# Designing a minibinder against a bacterial YbaK domain

Our target is a bacterial YbaK/aminoacyl-tRNA synthetase-associated domain-containing protein.

Here is its sequence: MNKAAIYQLLTDRHIWHEIIEHPAVYTMADLTQVTLPHPEAEAKNLFLRDDHHANDYLVTLKGDRRLDLKAFRKTYGTRRLSFASAAELQTMLGLKAGAVTPLGLLNDASHQVHFYIDAALLEAPGIIGVHPNDNTATVYLKTADLIELIKDHGNPVTVMTP

And here is our starting minibinder: DDDDDEDEDEDDEQILIDLDNAQDIDLEFFEFLRRFRRRIRRFFPRGIRRFLRRFFRRIVRRYRRRYRRFYRR

Structure prediction before any mutation:
Amino acid sequence: MNKAAIYQLLTDRHIWHEIIEHPAVYTMADLTQVTLPHPEAEAKNLFLRDDHHANDYLVTLKGDRRLDLKAFRKTYGTRRLSFASAAELQTMLGLKAGAVTPLGLLNDASHQVHFYIDAALLEAPGIIGVHPNDNTATVYLKTADLIELIKDHGNPVTVMTP
Amino acid sequence: DDDDDEDEDEDDEQILIDLDNAQDIDLEFFEFLRRFRRRIRRFFPRGIRRFLRRFFRRIVRRYRRRYRRFYRR
């Protein structure tokens, strides 16, 4: 699914969303040049895999909150994790570097990527800003609606509590 | 089955996680570090891997010192 298909899906499902078009964000310096209306809805997305290449994880954290790999492994009983390669990102989710987003899970035909999302993103105002599989836009939607979309697609979802 | 090697791999990956979390890292340099670390893990004998890990950590420390200087000006 591309950017246009994402917008159509949200409209067809009657999901509230706000779209901000902007120049492509390729580097972290580019991110500072984009003014976005909901700074409290900012999230960081990490696409990870285990050391046996058997399990894949998309981890979404509020703002600049730190993922502690050891704590994550012990809490959720995973193997040791590392960043998935750019090739794996493209192959599994159809995403380019700089465009990692939970909406990319809608391209996971095998439903094997496990979605982990920070419970803080469900706290007021309960919205999240994500790329619509394309780094030229940011889409805001309710965090709960994002979770439901991914569950309906068939991927496992875990809400991370501290 | 070398627990120290796996723990060091996790520590090094945590360094990459922390760099990715910093919003002003050069993406091209970040991708270089990721490829370098992956090559250490996959392609080199244990003795050489320990040396290359120390080299990786030195590169990151030098980068962080340059980064802090920009922030404090």
């Amino acid at each position: 699914m591309n950017k246009a298909a994402i917008y159509q899906l949200l409209t067809d499902r009657h999901i509230w969303h706000e779209i901000i078009e902007h120049p492509a964000v390729y580097t972290m310096a580019d991110l500072t040049q984009v003014t976005l209306p909901h700074p409290e809805a900012e999230a960081k997305n990490l696409f990870l895999r285990d050391d046996h290449h058997a399990n894949d994880y998309l981890v979404t954290l509020k703002g600049d909150r730190r993922l502690d790999l050891k704590a994550f492994r012990k809490t959720y009983g995973t193997r040791r994790l590392s960043f998935a390669s750019a090739a794996e990102l493209q192959t599994m989710l159809g995403l380019k570097a700089g465009a990692v987003t939970p909406l990319g899970l809608l391209n996971d035909a095998s439903h094997q990527v496990h979605f982990y999302i920070d419970a803080a993103l469900l706290e007021a105002p309960g919205i999240i800003g994500v790329h619509p599989n394309d780094n030229t836009a940011t889409v805001y939607l309710k965090t709960a609606d994002l979770i439901e979309l991914i569950k309906d697609h068939g991927n496992p979802v875990t809400v991370m509590t501290p | 089955d070398d627990d120290d090697d796996e723990d060091e791999d996790e520590d090094d990956e945590q360094i990459l996680i922390d760099l990715d979390n910093a919003q002003d890292i050069d993406l091209e340099f970040f991708e270089f570090l990721r490829r370098f670390r992956r090559r250490i893990r996959r392609f080199f004998p244990r003795g050489i891997r320990r040396f290359l890990r120390r080299f990786f950590r030195r590169i990151v420390r030098r980068y962080r010192r340059r980064y802090r200087r920009f922030y404090r000006r």

All the structures and binding effects that follow come from computation, not from measurement.

## 1. E6S/E13T/R38V

We begin with three binder residues. E6 makes a salt bridge with target R80, E13 touches target L69 and S82 and hydrogen-bonds to the F83 backbone, and R38 sits near the like-charged target R49.

Once E6S/E13T/R38V is introduced, the design becomes a weaker predicted binder, so the start remains our baseline. No reliable pose emerges, though losing two acidic contacts on the first helix is a plausible cause.

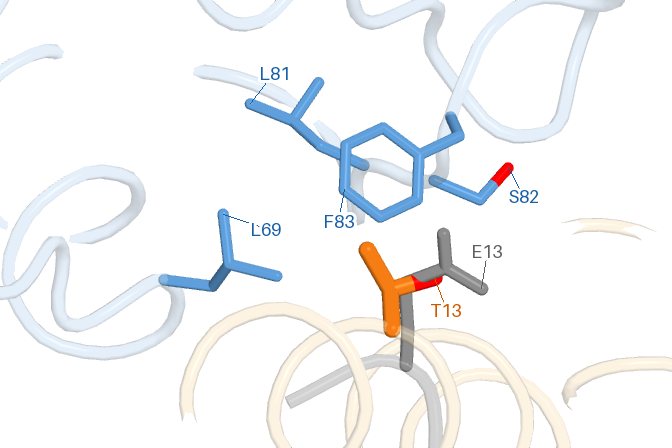
E13T, with the old side chain gray, the new one orange, and target L69, S82 and F83 blue. Here and below, any dashes link polar atoms that lie close in one sampled model; the description keeps to bonds found in a majority of the models.

## 2. N21L/Q23G/R38D

Late in the first helix, N21 touches target K44 and D64. Loop residue Q23 grazes target M28 and A29, and R38 lies near target R49.

These mutations are predicted to stabilize the complex, and we carry all three forward. L21 nestles against target K44, L46, L61 and R66, while G23 makes a backbone-to-backbone hydrogen bond with target M28. D38 has no steady partner. Nonpolar packing, a more pliable loop and less repulsion could each contribute.

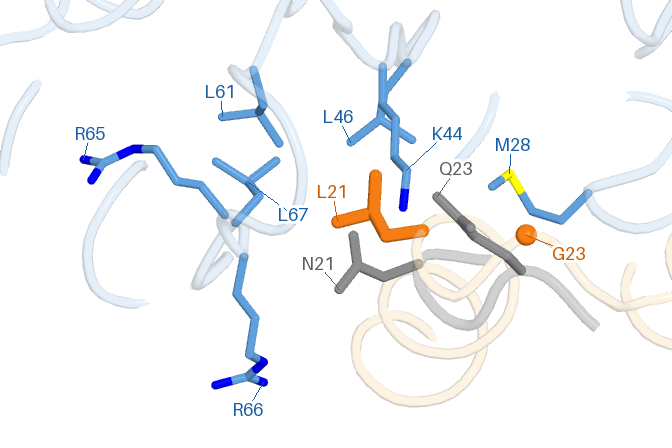
N21L and Q23G beside target M28, K44, L46, L61 and R66.

## 3. E10N/L27F/R34I

Now look at E10, which forms salt bridges with target R73 and R80. On the second helix, L27 touches target A97, and R34 meets target F83 and the A84 backbone.

When E10N/L27F/R34I enters the baseline, predicted binding is greatly weakened, and we drop it. The binder cannot be placed with confidence. Neutral asparagine cannot make those salt bridges, which may be part of the cost.

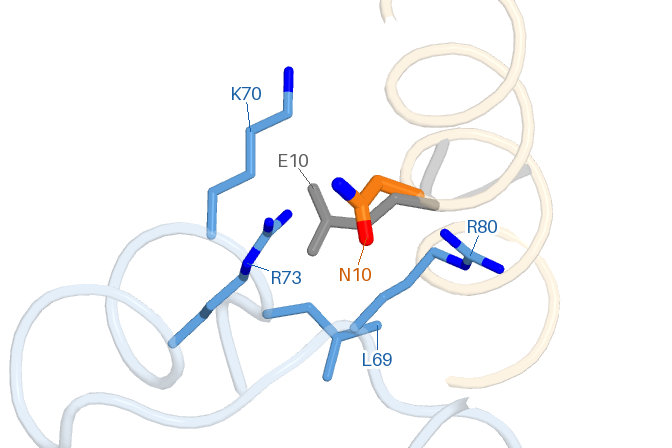
E10N among target K70, R73 and R80.

## 4. D7Y/E10Q/F30M

Binder D7 and E10 both pair with target R80, while F30 rests on target F83.

Modelled with the target, this variant is seemingly a weaker binder, so the baseline stands. Y7 touches target K70 and Q10 hydrogen-bonds to the target's L81 backbone, but M30 only brushes target F83. The new contacts probably fail to repay the lost charge pairs and aromatic packing.

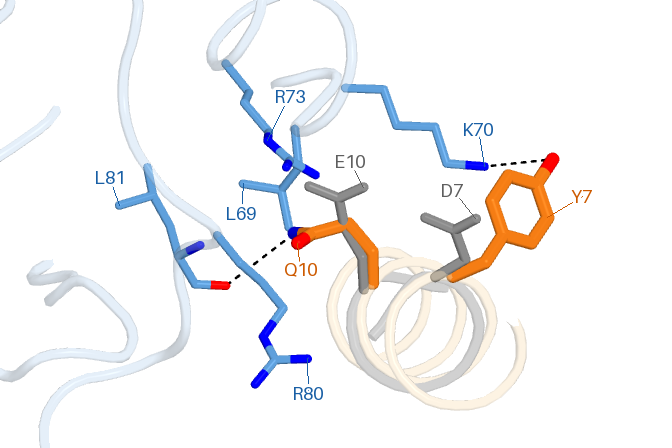
E10Q and D7Y near target K70, R73, R80 and L81.

## 5. D7E/D11E/I17A

D7 pairs with target R80, D11 has no steady partner, and I17 sits against target L46, L69 and F83.

Here D7E/D11E/I17A keeps predicted binding about steady, and we do not adopt it. E7 finds a salt bridge with target K70, and A17 retains only target F83. Small gains elsewhere, such as binder L21 reaching target L67, may offset the smaller side chain.

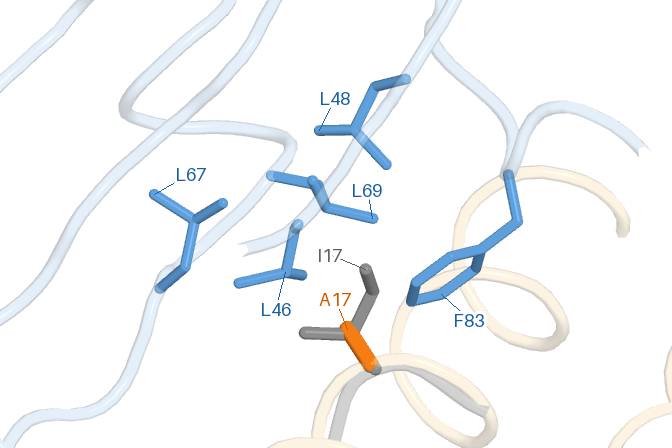
I17A facing target L46, L67, L69 and F83.

## 6. D7E/E10P/F30Y

We return to D7 and E10, both paired with target R80, and to F30 on target F83.

With D7E/E10P/F30Y in place, the design becomes a far weaker predicted binder, and we discard it. There is no trustworthy pose. Since D7E was tolerated a moment ago, suspicion falls on the others, especially proline, which removes a charge and tends to break helices.

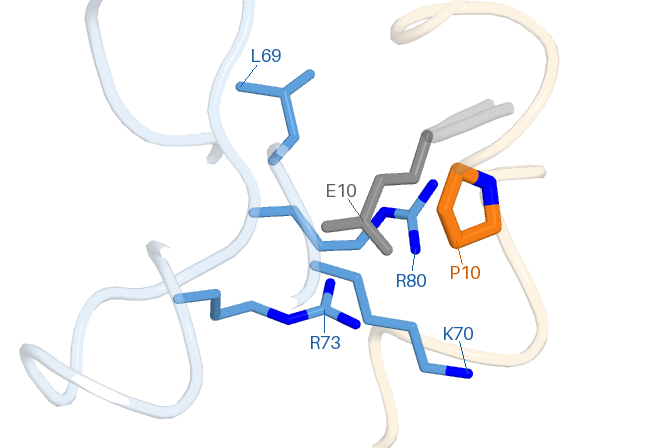
E10P beside target K70, R73 and R80.

## 7. D7G/L16Q/I17V

Alongside D7, with its salt bridge to target R80, we change L16 and I17, which both lean on target F83.

The computed outcome is a strongly destabilized complex, so we keep the baseline. Without a dependable pose we can only infer why: glycine gives up a charge and may loosen the helix, while glutamine puts a polar group beside an aromatic ring.

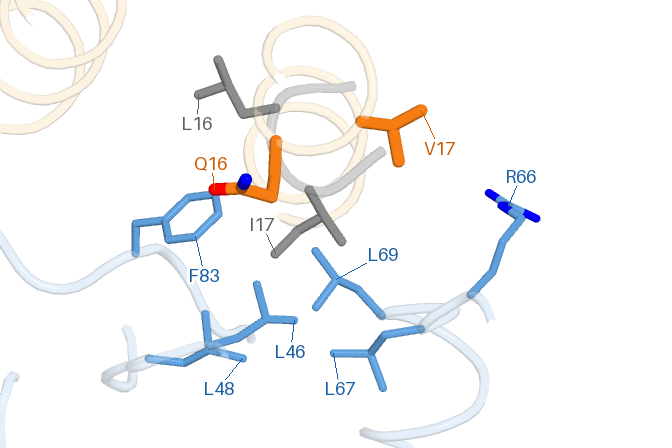
I17V and L16Q, laid onto the earlier design's pose, near target L46, L69 and F83.

## 8. E13H/F30A

Both binder residues engage target F83, E13 through a hydrogen bond to its backbone and F30 through packing.

When E13H/F30A is introduced, predicted binding is weakened, and we move on without it. H13 keeps only target S82, and A30 still touches target F83. Hydrogen bonds to target M28 and A84 also disappear, so the cost may be spread across the interface.

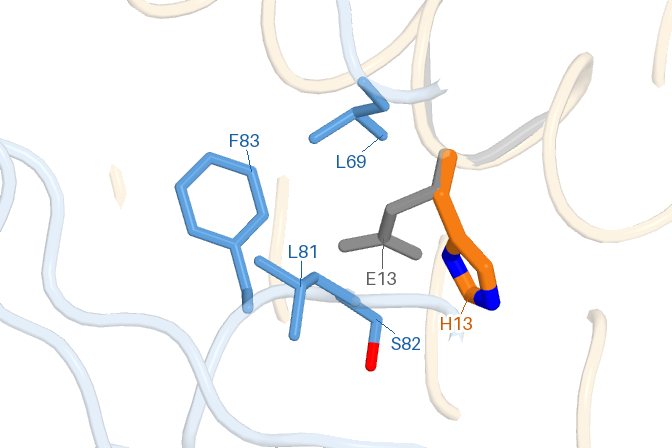
E13H near target L69, S82 and F83.

## 9. E10T/R34W

Recall that E10 bridges target R73 and R80, while R34 contacts target F83 and A84.

The modelled E10T/R34W variant appears to be a much weaker binder and is set aside. T10 touches target L69 and K70, and W34 stays on target F83. Binder D9 picks up target R80, but that apparently cannot replace the salt bridges lost from positions 7 and 10 and the hydrogen bond lost from 34.

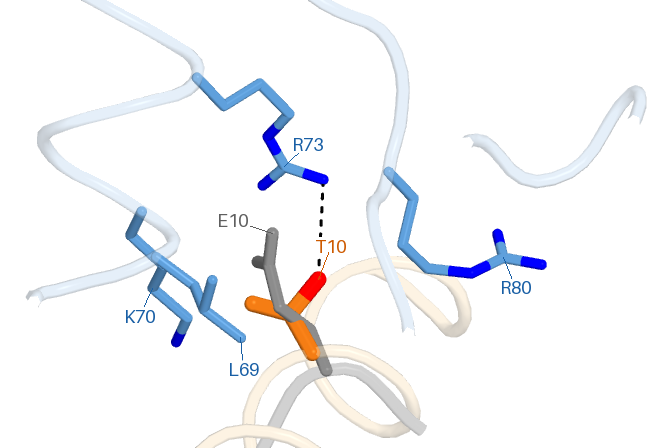
E10T among target L69, K70, R73 and R80.

## 10. L27P/R42Y

Now we go to opposite ends of the second helix. L27 touches target A97, and R42 has no lasting contact.

Here L27P/R42Y raises predicted binding, and both mutations join the baseline. P27 rests on target T27, while Y42 just grazes target R49. Proline is often comfortable at the start of a helix, and removing an arginine may ease repulsion, but we cannot separate the two.

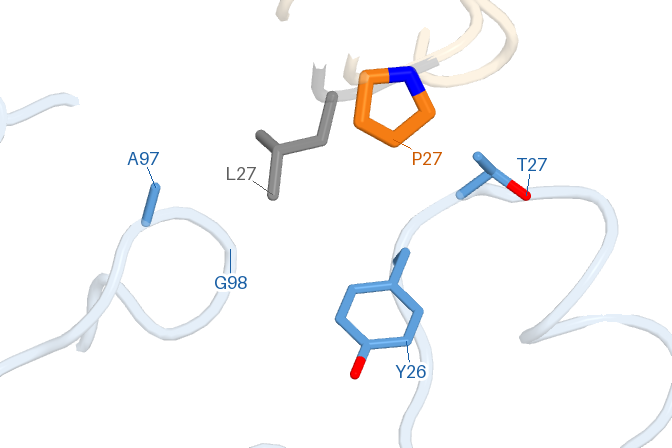
L27P beside target Y26, T27 and A97.

## 11. D20Y/D24Y/R37L

D20 lies against target F83. D24 makes only glancing contact with target M28, as R37 does with target S82.

Once D20Y/D24Y/R37L is introduced, we have a tighter predicted binder and a new baseline. Y20 spreads over target N45, L46 and F83 and hydrogen-bonds to the N45 backbone. Y24 settles on target M28, while L37 has no steady contact. Aromatic rings probably suit these largely nonpolar surfaces better than carboxylates do.

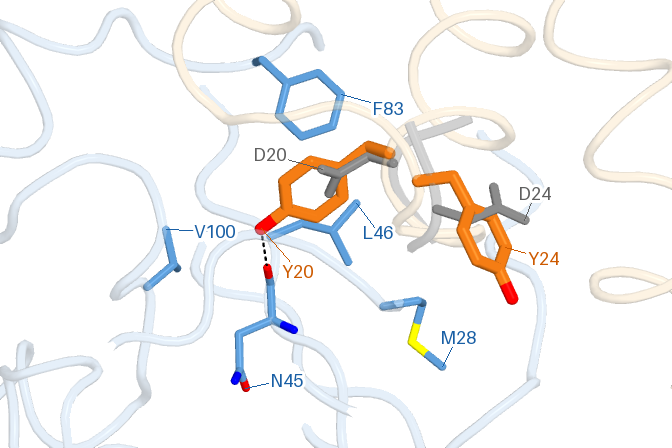
D20Y and D24Y with target M28, N45, L46 and F83.

## 12. G23I/F30Y/E31D

G23 holds the backbone of target M28, F30 sits on target F83, and E31 touches target A86.

This set is predicted to destabilize the complex severely, and we leave it behind. I23 and Y30 keep those contacts and D31 lets go. The pose also shifts, parting binder L16 from target F83 and breaking the hydrogen bond from Y20 to target N45. Perhaps a branched loop residue or the added hydroxyl forces that move.

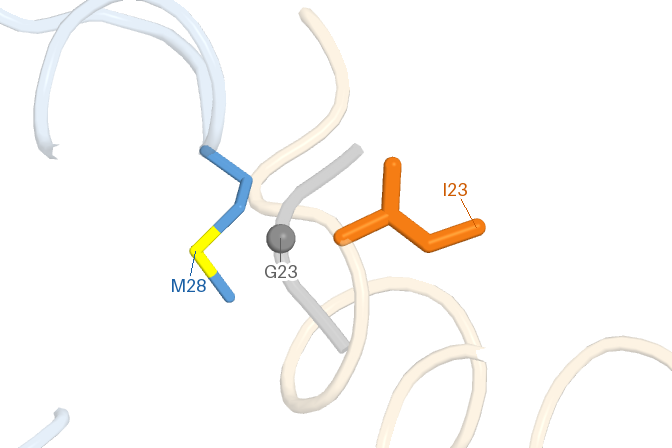
G23I next to target M28.

## 13. E13Q/Y67N/Y71F

E13 contacts target L69, S82 and the F83 backbone. Near the binder's C-terminus, Y67 and Y71 have no steady target contact.

When these mutations enter the baseline, predicted binding is improved, and we keep all three. Q13 touches only target S82, and the other two still have no partner, so local contacts don't explain the gain. Elsewhere, binder R41 gains a salt bridge and Y42 a hydrogen bond with target D51, which may help.

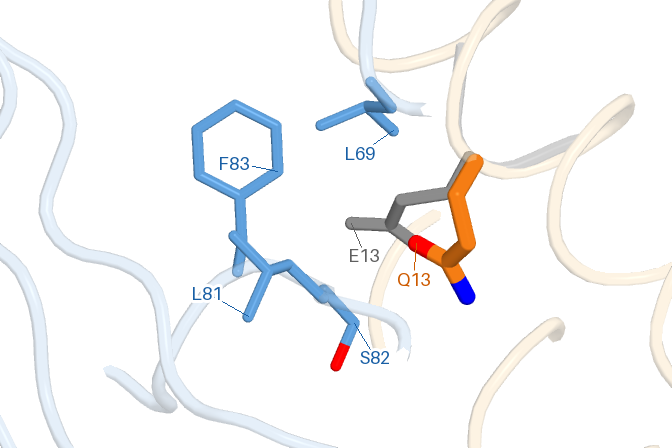
E13Q near target L69, S82 and F83.

## 14. L16I/E31F/Y42S

L16 rests on target F83, E31 skims target A86, and Y42 hydrogen-bonds to the backbone of target D51.

Modelled in the complex, this variant looks like a far weaker binder, so the baseline holds. I16 still touches target F83 and F31 covers target S85 and A86, but S42 loses its partner. That loss, with thinner packing by binder I17 and Y20, may outweigh the new aromatic contact.

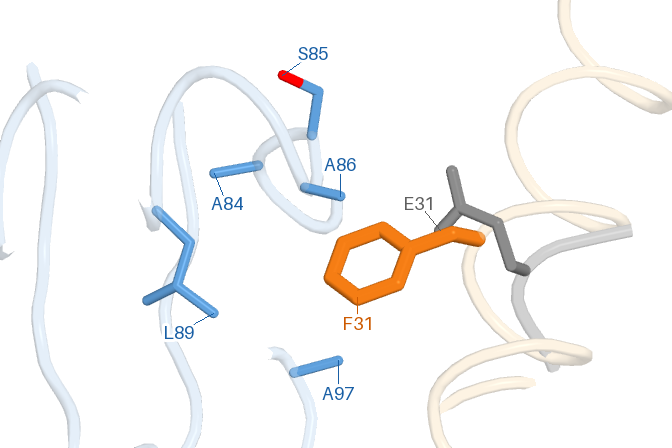
E31F beside target A84, S85 and A86.

## 15. E6D/L16V/R34E

E6 pairs with target R80. L16 and R34 both touch target F83, with R34 also near the positive target R49.

Here E6D/L16V/R34E sharply lowers predicted binding and is not kept. D6 still touches target R80 but loses the salt bridge, while V16 and E34 stay on target F83. Binder I17 and Y20 again lose packing, hinting that a beta-branched residue at 16 disturbs its neighbours.

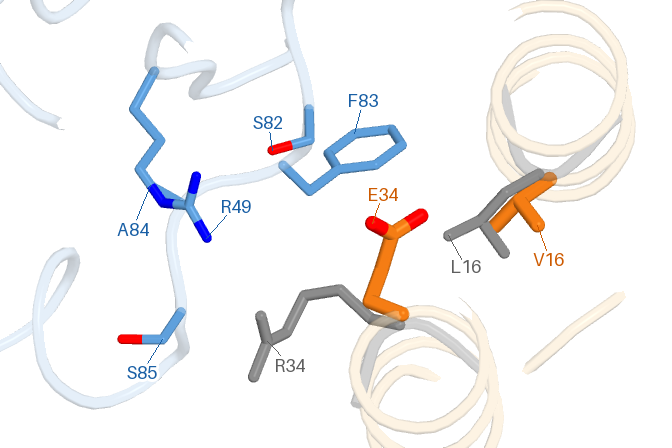
R34E and L16V near target R49, F83 and S85.

## 16. Q13D/I17M/L21S

Q13 touches target S82, I17 lies against target L46, L67, L69 and F83, and L21 meets target K44, L46, L61 and R66.

With Q13D/I17M/L21S introduced, the design becomes a weaker predicted binder, and the baseline stays. D13 keeps its contact and M17 adds target L48, but S21 holds only target K44. Losing the leucine's packing is a likely cost, along with the salt bridges from binder E6 and D7 to target R80.

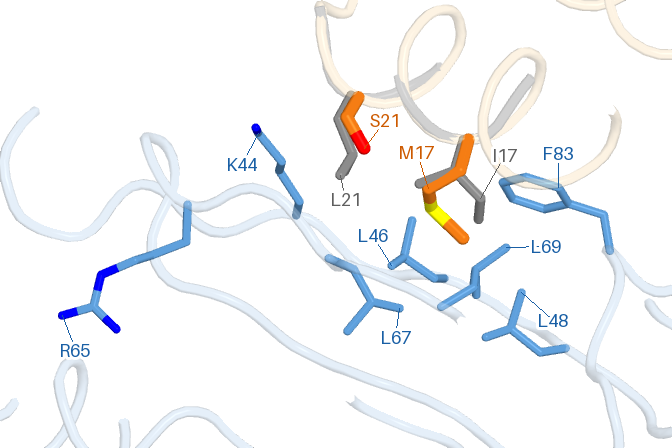
I17M and L21S among target K44, L46, L48, L67 and F83.

## 17. E10L/L16K/I17L

E10 bridges target R73 and R80, while L16 and I17 cover the nonpolar patch around target F83.

The predicted outcome is a greatly destabilized complex, and we decline the variant. No convincing pose is found. Removing an acid near arginines and placing lysine against a nonpolar surface could both be responsible.

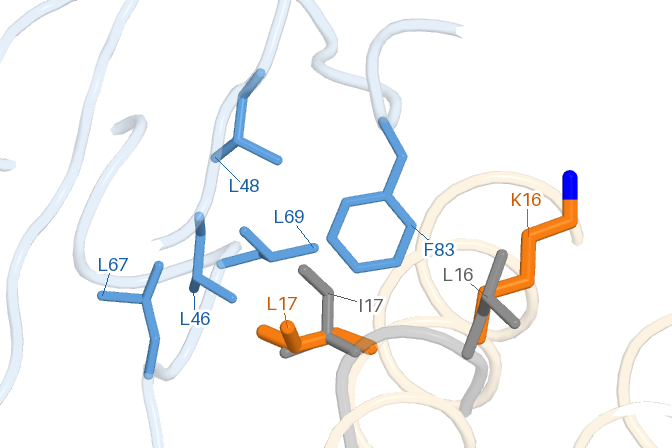
I17L and L16K facing target L46, L67, L69 and F83.

## What this target wants

Our best design is variant 13, predicted to bind far better than the start, with a confidently modelled interface. It carries E13Q/D20Y/N21L/Q23G/D24Y/L27P/R37L/R38D/R42Y/Y67N/Y71F.

Here is its sequence: DDDDDEDEDEDDQQILIDLYLAGYIDPEFFEFLRRFLDRIRYFFPRGIRRFLRRFFRRIVRRYRRRNRRFFRR

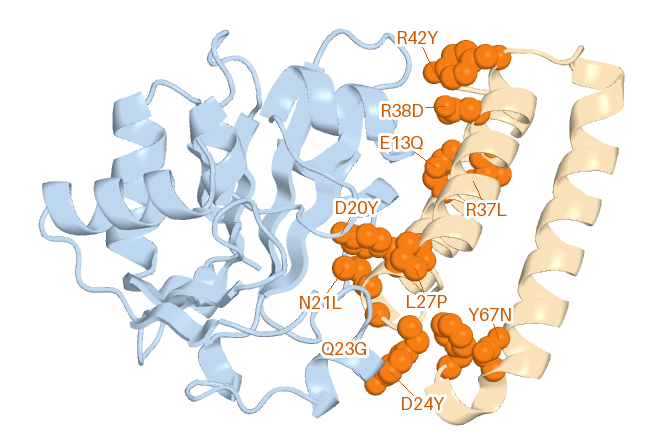
The whole final complex, with the target pale blue, the binder pale orange, and side chains that differ from the start as orange spheres.

So what do we take home? Mutations always came in groups, so each lesson is an inference. First, the predictions favor a nonpolar centre: binder L16, I17, Y20, L21 and F30 covering the surface around target L46 and F83. Position 17 tolerates alanine in one combination, whereas every variant that changes L16 or F30 fares worse.

Second, they favor matched charges around that centre. Binder E6, D7, E10 and D18 supply acids for target R80, R73 and R66. In the final model, binder D38 pairs with target R49, while R41 and Y42 hold target D51. Third, they favor a loop with G23 and an aromatic Y24 against target M28, followed by proline at binder position 27.

As for what to avoid, the predictions go against variants that strip the acid from binder position 10, replace R34, put a polar or beta-branched residue at 16, shrink L21 to serine, or crowd position 23 with isoleucine.